The target was a four-helix bundle protein from Chloroflexota.

Target sequence: MPVQSLEEIEIFKLAEEISDKWWNIVSSWSPFAKDTIGKQLVRAVDSIGANIAESYGRYHFAEKINHLYYSRGSLYEAKFFARRALKRKLVDQATYDNMLGDLSKLAPMLNAYIKSKRTQKKNA

Starting antibody Fv, numbered sequentially along each chain: VH: QVQLQQWGAGLLKPSETLSLTCAVYGGSIKGYLWSWIRQPPGKGLEWIGEIDSLGTTDYNPSLKSRVTISVDTSKNQFSLKLSSVTAADTAVYYCARFRFRASGFGFQNWGQGTLVTVSS VL: DVVMTQSPLSLPVTPGEPASISCRSSQSLQDELGMYLFDWYLQKPGQSPQLLIYLLETQASGVPDRFSGSGSGTDFTLKISRVEAEDVGVYYCMQSTYTSRTFGQGTKVEIK

All structures and binding outcomes here were computational predictions, and none was measured.

## Variant 1: light S96G

Light S96, in CDR-L3, had no consistent contact with the target. With S96G, the variant performed about the same in silico as the starting design, which remained the running best. Glycine made no lasting contact either, so removing the serine side chain probably cost the interface little.

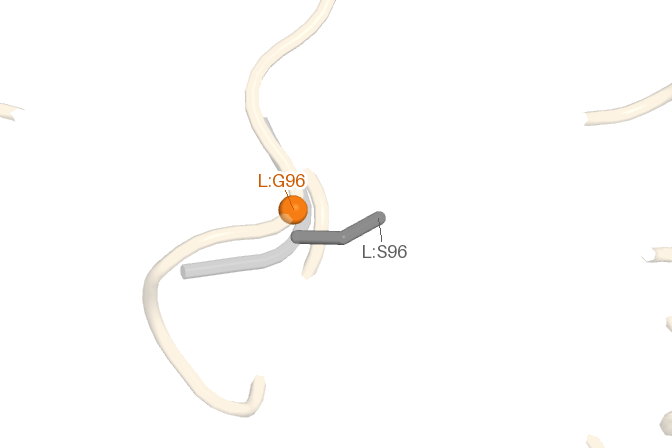
Light S96G, with the old side chain gray and the new residue orange; target residues, blue in these close-ups, are too distant to be drawn here. Only one of the repeated predictions is pictured each time, with dashes for its possible hydrogen bonds; the description keeps to bonds found in a majority of the models.

## Variant 2: light E57D

Light E57, in CDR-L2, only grazed target R72. E57D left the expected binding essentially unchanged and was not kept. The shorter acid formed salt bridges with target R72 and R118, and light T58 gained contacts with target Y69 and R72, while heavy A102 lost target G73. These added interactions brought no evident net benefit.

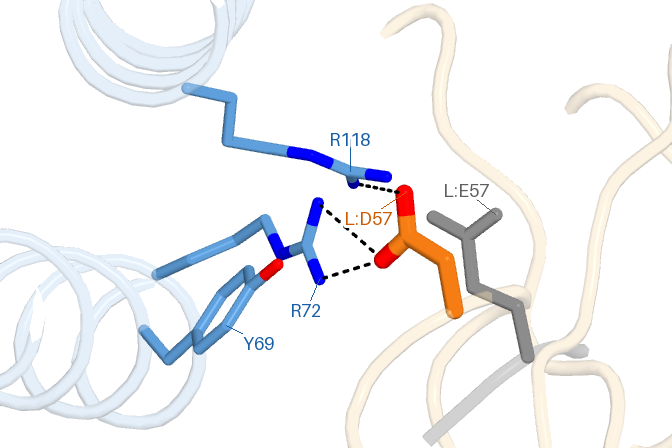
Light E57D beside target Y69, R72 and R118.

## Variant 3: heavy R101N

Heavy R101, in CDR-H3, formed a salt bridge with target E77 but also lay near the positive charge of target R43. The R101N variant outperformed the running best in silico and replaced it.

Asparagine rested against E77. Light M35 gained contact with target N111, light T58 hydrogen-bonded to target R72, and heavy A102 lost target G73. Relieving repulsion from R43 was plausibly worth more than the lost salt bridge.

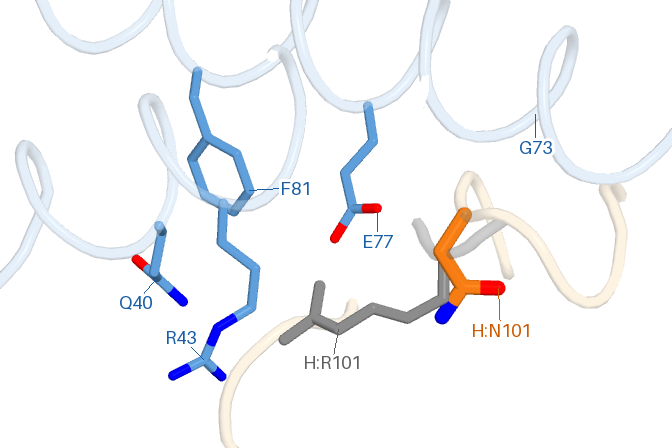
Heavy R101N among target Q40, R43, G73, E77 and F81.

## Variant 4: heavy L33M, light D31W/L33V

Heavy L33, in CDR-H1, lay against target F80. In CDR-L1, light D31 hydrogen-bonded to target Y76 and paired with K79, while light L33 nestled among target Y76, K79, L103 and S104.

This variant was expected to be a much weaker binder and was dropped. Its position on the target could not be modelled reliably. Replacing a small acid with bulky tryptophan or shortening the light-chain leucine could have disrupted CDR-L1, but no mutation was isolated.

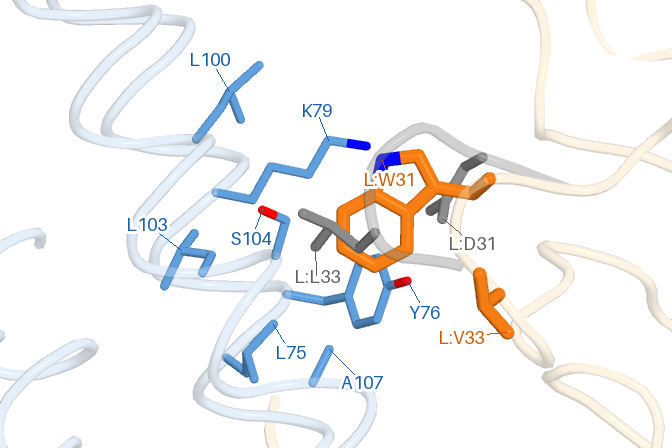
Light D31W/L33V laid onto the earlier design's pose, near target Y76, K79, L103 and S104.

## Variant 5: light L37F

Light L37, in CDR-L1, leaned on target Y76. L37F underperformed the running best in silico, so leucine stayed. Phenylalanine still touched Y76, but light M35 lost target N111 and light T58 lost its hydrogen bond to target R72. The larger ring may have nudged its neighbours out of place without gaining a new partner.

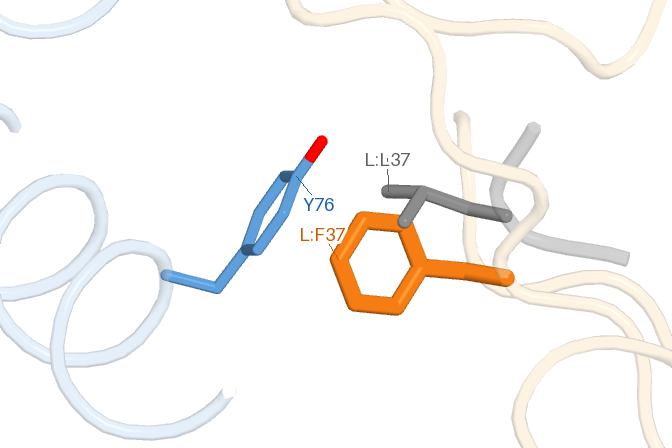
Light L37F next to target Y76.

## Variant 6: heavy D52Y/L54F, light D31S

In CDR-H2, heavy D52 formed salt bridges with target R84 and R88, and heavy L54 touched R88. Light D31 engaged target Y76 and K79.

Together the mutations underperformed badly in silico and were discarded. No trustworthy binding arrangement emerged. Removing acids that faced positive residues at separate parts of the site was a possible cause, though the individual effects remained unknown.

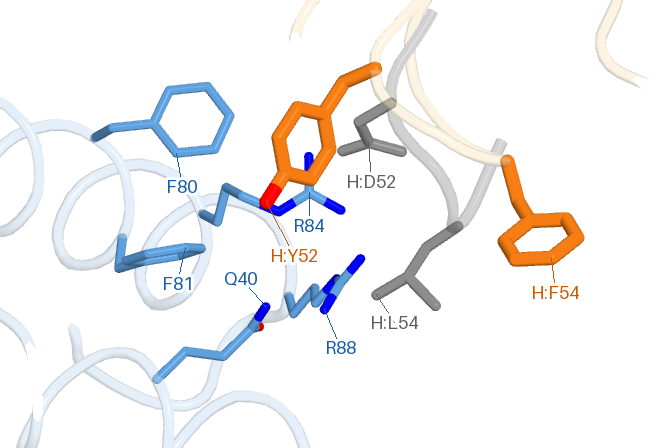
Heavy D52Y/L54F near target Q40, F80, F81, R84 and R88.

## Variant 7: light T58V

The threonine at light 58, in CDR-L2, hydrogen-bonded to target R72. A weaker binder was expected from T58V, and the running best stood. Valine only brushed R72. It resembles threonine in shape but has a methyl in place of the hydroxyl, so the missing hydrogen bond was the likely cost.

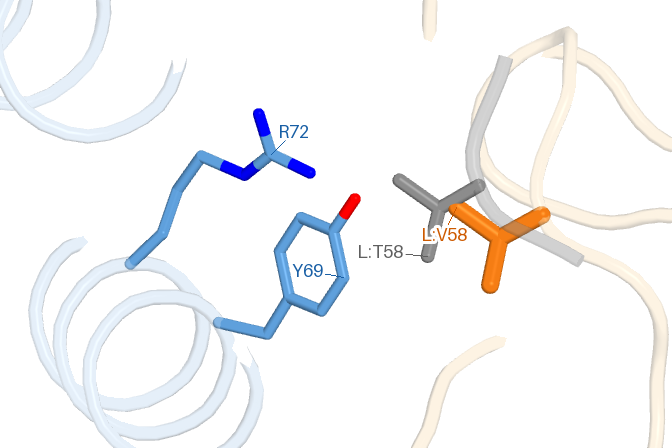
Light T58V beside target Y69 and R72.

## Variant 8: heavy T56W/A102V, light L33F

Heavy T56, in CDR-H2, hydrogen-bonded to target R88, and heavy A102, in CDR-H3, touched target Y70. Light L33 sat among target Y76, K79, L103 and S104. In silico, the combination underperformed and was set aside.

Tryptophan lay against target R84 and R88, valine kept Y70, and phenylalanine additionally reached target L75 and A107. However, light D31 lost its salt bridge with K79. The added bulk may have strained the fit, though no single mutation could be blamed.

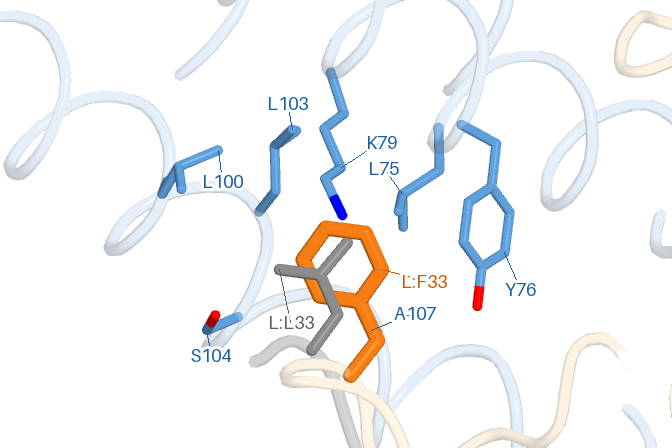
Light L33F among target L75, Y76, K79, L103, S104 and A107.

## Variant 9: heavy D52N/F100L, light E57T

Heavy D52 paired with target R84 and R88, and light E57 skimmed target R118. Heavy F100, in CDR-H3, contacted target E77, F80 and F81 and shared a backbone hydrogen bond with E77.

The variant was expected to be a far weaker binder than the running best and went no further. The modelled complex was too uncertain to interpret. Losing the charge of D52 or the aromatic surface of F100 could each have contributed.

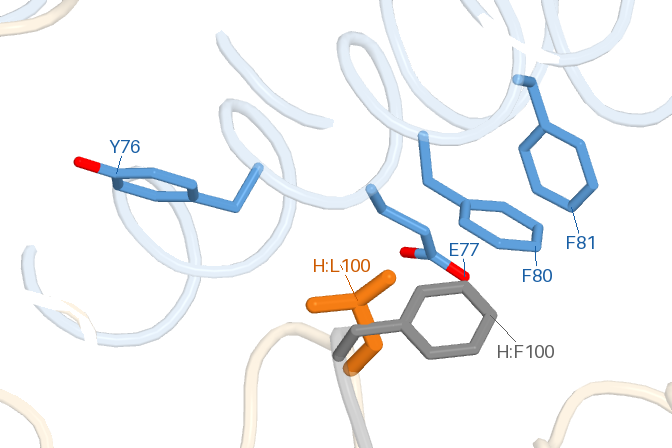
Heavy F100L near target Y76, E77, F80 and F81.

## Variant 10: heavy D58N

Heavy D58, in CDR-H2, made only glancing contact with target R83 and K87 in the running best. D58N was expected to be a stronger binder and was carried forward alongside heavy R101N.

Asparagine had no regular partner on the target. Light E57 gained a salt bridge with target K115, while heavy L54 and T56 lost their hold on target R88 and light D31 lost its close packing against target Y76. The binder may have settled slightly differently, but the contacts did not clearly explain the gain.

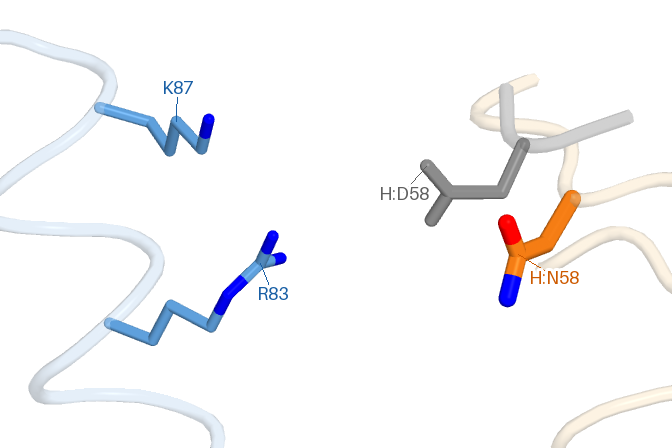
Heavy D58N near target R83 and K87.

## Variant 11: heavy L33E/F100Y, light E57G

Heavy L33 now just brushed target F80, heavy F100 lay against target E77 and F80, and light E57 paired with target K115. This set underperformed by a wide margin in silico and was rejected. Its placement on the target was unresolved. Adding polar groups near F80 and removing the partner of K115 were both plausible, unseparated costs.

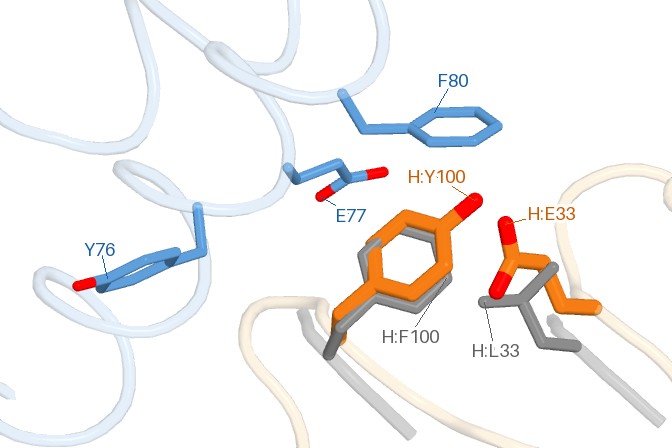
Heavy L33E/F100Y near target Y76, E77 and F80.

## Variant 12: light L55P

Light L55, in CDR-L2, rested against target R72. With L55P, the design was expected to be a much weaker binder, so leucine was retained.

Proline scarcely reached R72, and light E57 lost its salt bridge with target K115. Heavy T56 and light D31 recovered contacts with target R88 and Y76, respectively, to little avail. Proline restricts the backbone and lacks an amide hydrogen, so it may have distorted the loop as well as shortening the side chain.

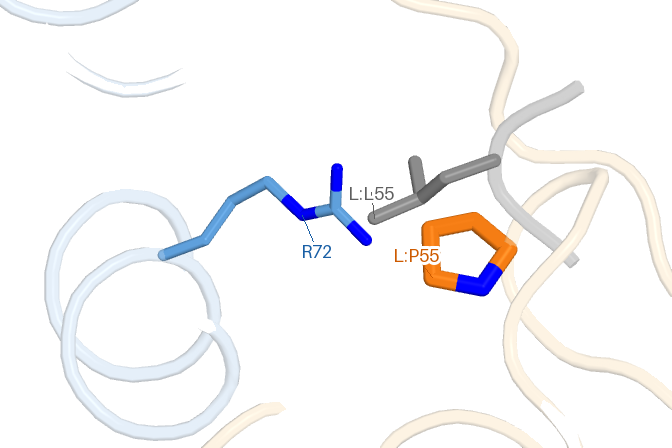
Light L55P beside target R72.

## Variant 13: heavy D52E/T56D, light L33F

Heavy D52 formed a salt bridge with target R84, which heavy T56 only grazed. Light L33 still occupied its site among target Y76, K79, L103 and S104. The variant underperformed the running best in silico and was not adopted.

Heavy E52 touched target F80 and paired with R88, heavy D56 paired with R84 and R88, and heavy L54 regained R88. Light F33 again extended to target L75 and A107, while light E57 lost target K115. Light L33F was shared with variant 8, making it a suspect, but it was never tested alone.

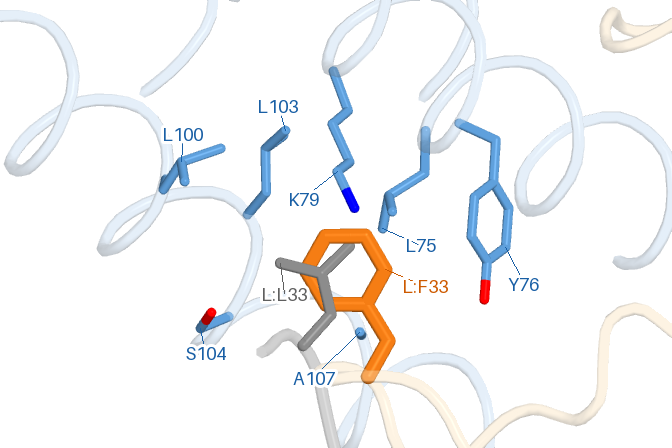
Light L33F with target L75, Y76, K79, L103, S104 and A107.

## Variant 14: heavy F100Y, light L33G/E57P

Heavy F100 contacted target E77 and F80, light L33 filled its site beside target Y76 and L103, and light E57 paired with target K115. Far weaker binding was expected, and the running best was unchanged. No dependable complex was obtained. Glycine could have left a cavity, proline could have bent CDR-L2, and tyrosine's hydroxyl may have fitted poorly.

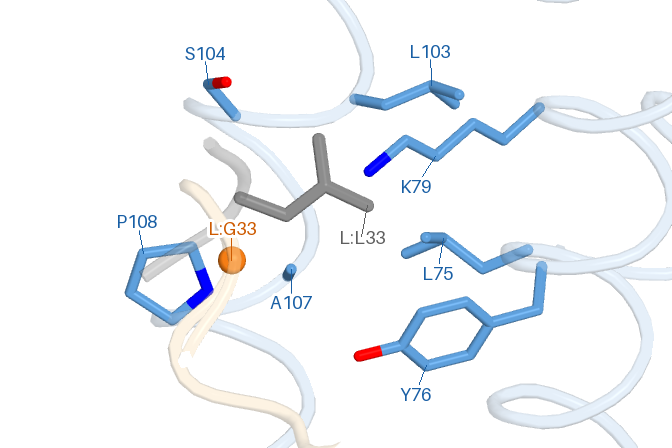
Light L33G near target Y76, K79, L103, S104 and A107.

## Variant 15: light D31E

At this stage, light D31 hydrogen-bonded to target Y76. D31E was expected to be a weaker binder and was not kept. Glutamate nevertheless preserved that bond, lay closely against Y76 and formed a salt bridge with target K79, and heavy T56 regained its hydrogen bond to target R88. The contacts did not account for the decline, although ordering a longer, more flexible side chain may have carried a cost.

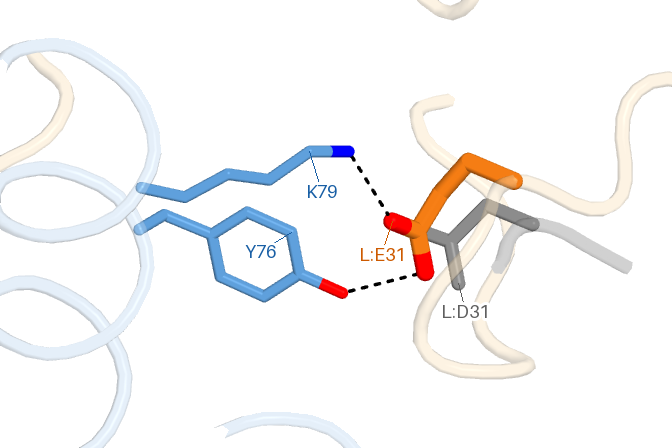
Light D31E beside target Y76 and K79.

## Variant 16: heavy L33F/L54F/R99D

Heavy L33 had only slight contact with target F80, as did heavy L54 with target R84 and R88. Heavy R99, in CDR-H3, had no persistent target partner. The combination outperformed the running best in silico and took its place.

Heavy F33 settled against F80, and heavy F54 spread across target F80, F81, R84 and R88. Heavy D99 made no lasting contact, and heavy D52 lost its salt bridge with R84. The rings probably covered this aromatic, arginine-edged patch better than leucines did, while R99D may have suited the positive surface from a distance. Credit could not be divided among them. L54F had also appeared in variant 6, so that setback was probably not due to it alone.

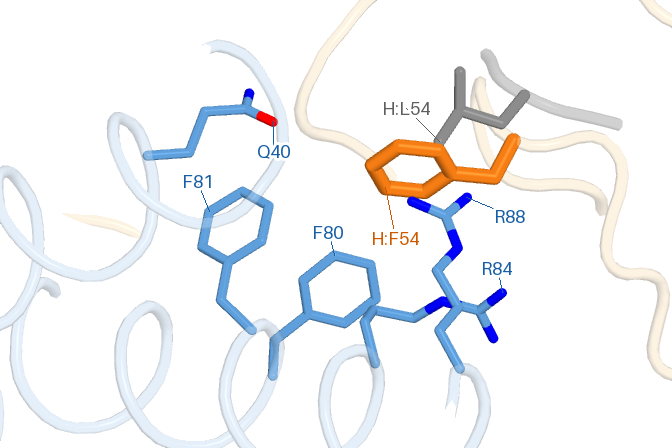
Heavy L54F among target Q40, F80, F81, R84 and R88.

## Variant 17: heavy T56D

Heavy T56 now hydrogen-bonded to target R84. In silico, T56D was roughly level with the running best and was not adopted. Aspartate formed salt bridges with target R84 and K87, but heavy F54 lost contact with target R88. The gain and loss may have offset each other.

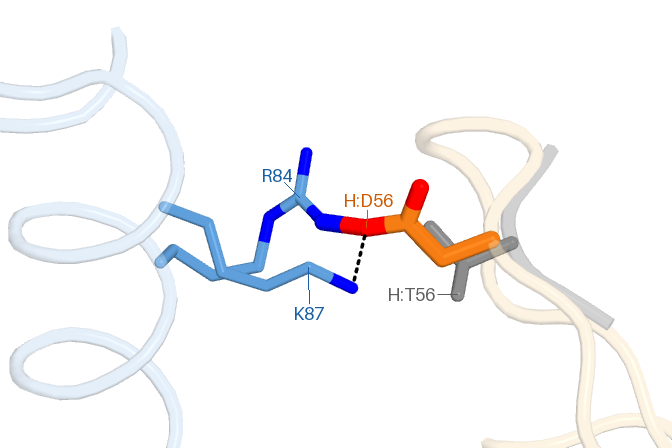
Heavy T56D beside target R84 and K87.

## What the predictions favored

Variant 16 was the overall best, carrying heavy L33F/L54F/D58N/R99D/R101N and the original light chain. Its interface was modelled with confidence, and it was expected to be a much stronger binder than the starting design.

Final sequence: VH: QVQLQQWGAGLLKPSETLSLTCAVYGGSIKGYFWSWIRQPPGKGLEWIGEIDSFGTTNYNPSLKSRVTISVDTSKNQFSLKLSSVTAADTAVYYCARFDFNASGFGFQNWGQGTLVTVSS VL: DVVMTQSPLSLPVTPGEPASISCRSSQSLQDELGMYLFDWYLQKPGQSPQLLIYLLETQASGVPDRFSGSGSGTDFTLKISRVEAEDVGVYYCMQSTYTSRTFGQGTKVEIK

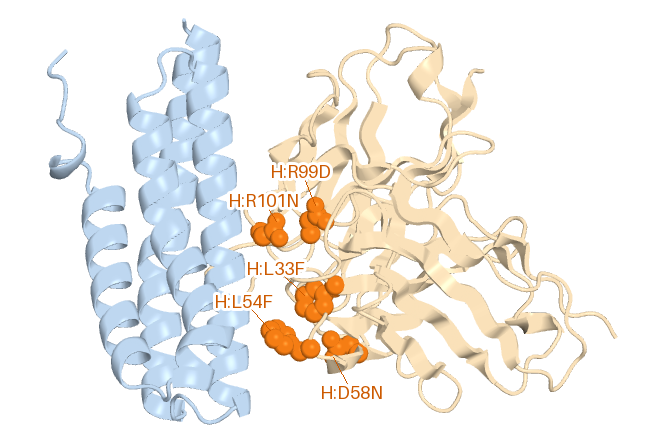
The final complex, with the target pale blue, the binder pale orange and side chains that differ from the start as orange spheres.

The predictions favored hydrophobic cover for the target's helical face. Phenylalanines at heavy 33, 54 and 100 gathered around target F80, while heavy F105 and light L33, M35 and L37 surrounded target Y76. On the light side, leucine was preferred to phenylalanine at 37. Every variant that changed light L33 or heavy F100 fared worse, though always with other mutations present.

Around target R72, the predictions favored leucine at light 55 and a hydrogen-bonding threonine at light 58, and disfavored proline and valine at those respective positions. Light D31 held target Y76 and was preferred to the longer glutamate, while light E32 and E57 paired with target K79 and K115. Neutral asparagine did better than the charged originals at heavy 58 and at heavy 101, where arginine had faced target R43.

Extra salt bridges alone were not worth pursuing, since light E57D, heavy T56D and light D31E all added them without improving predicted binding. The predictions instead favored filling the F80 patch, preserving the fit around Y76 and R72, and avoiding like charges across the interface.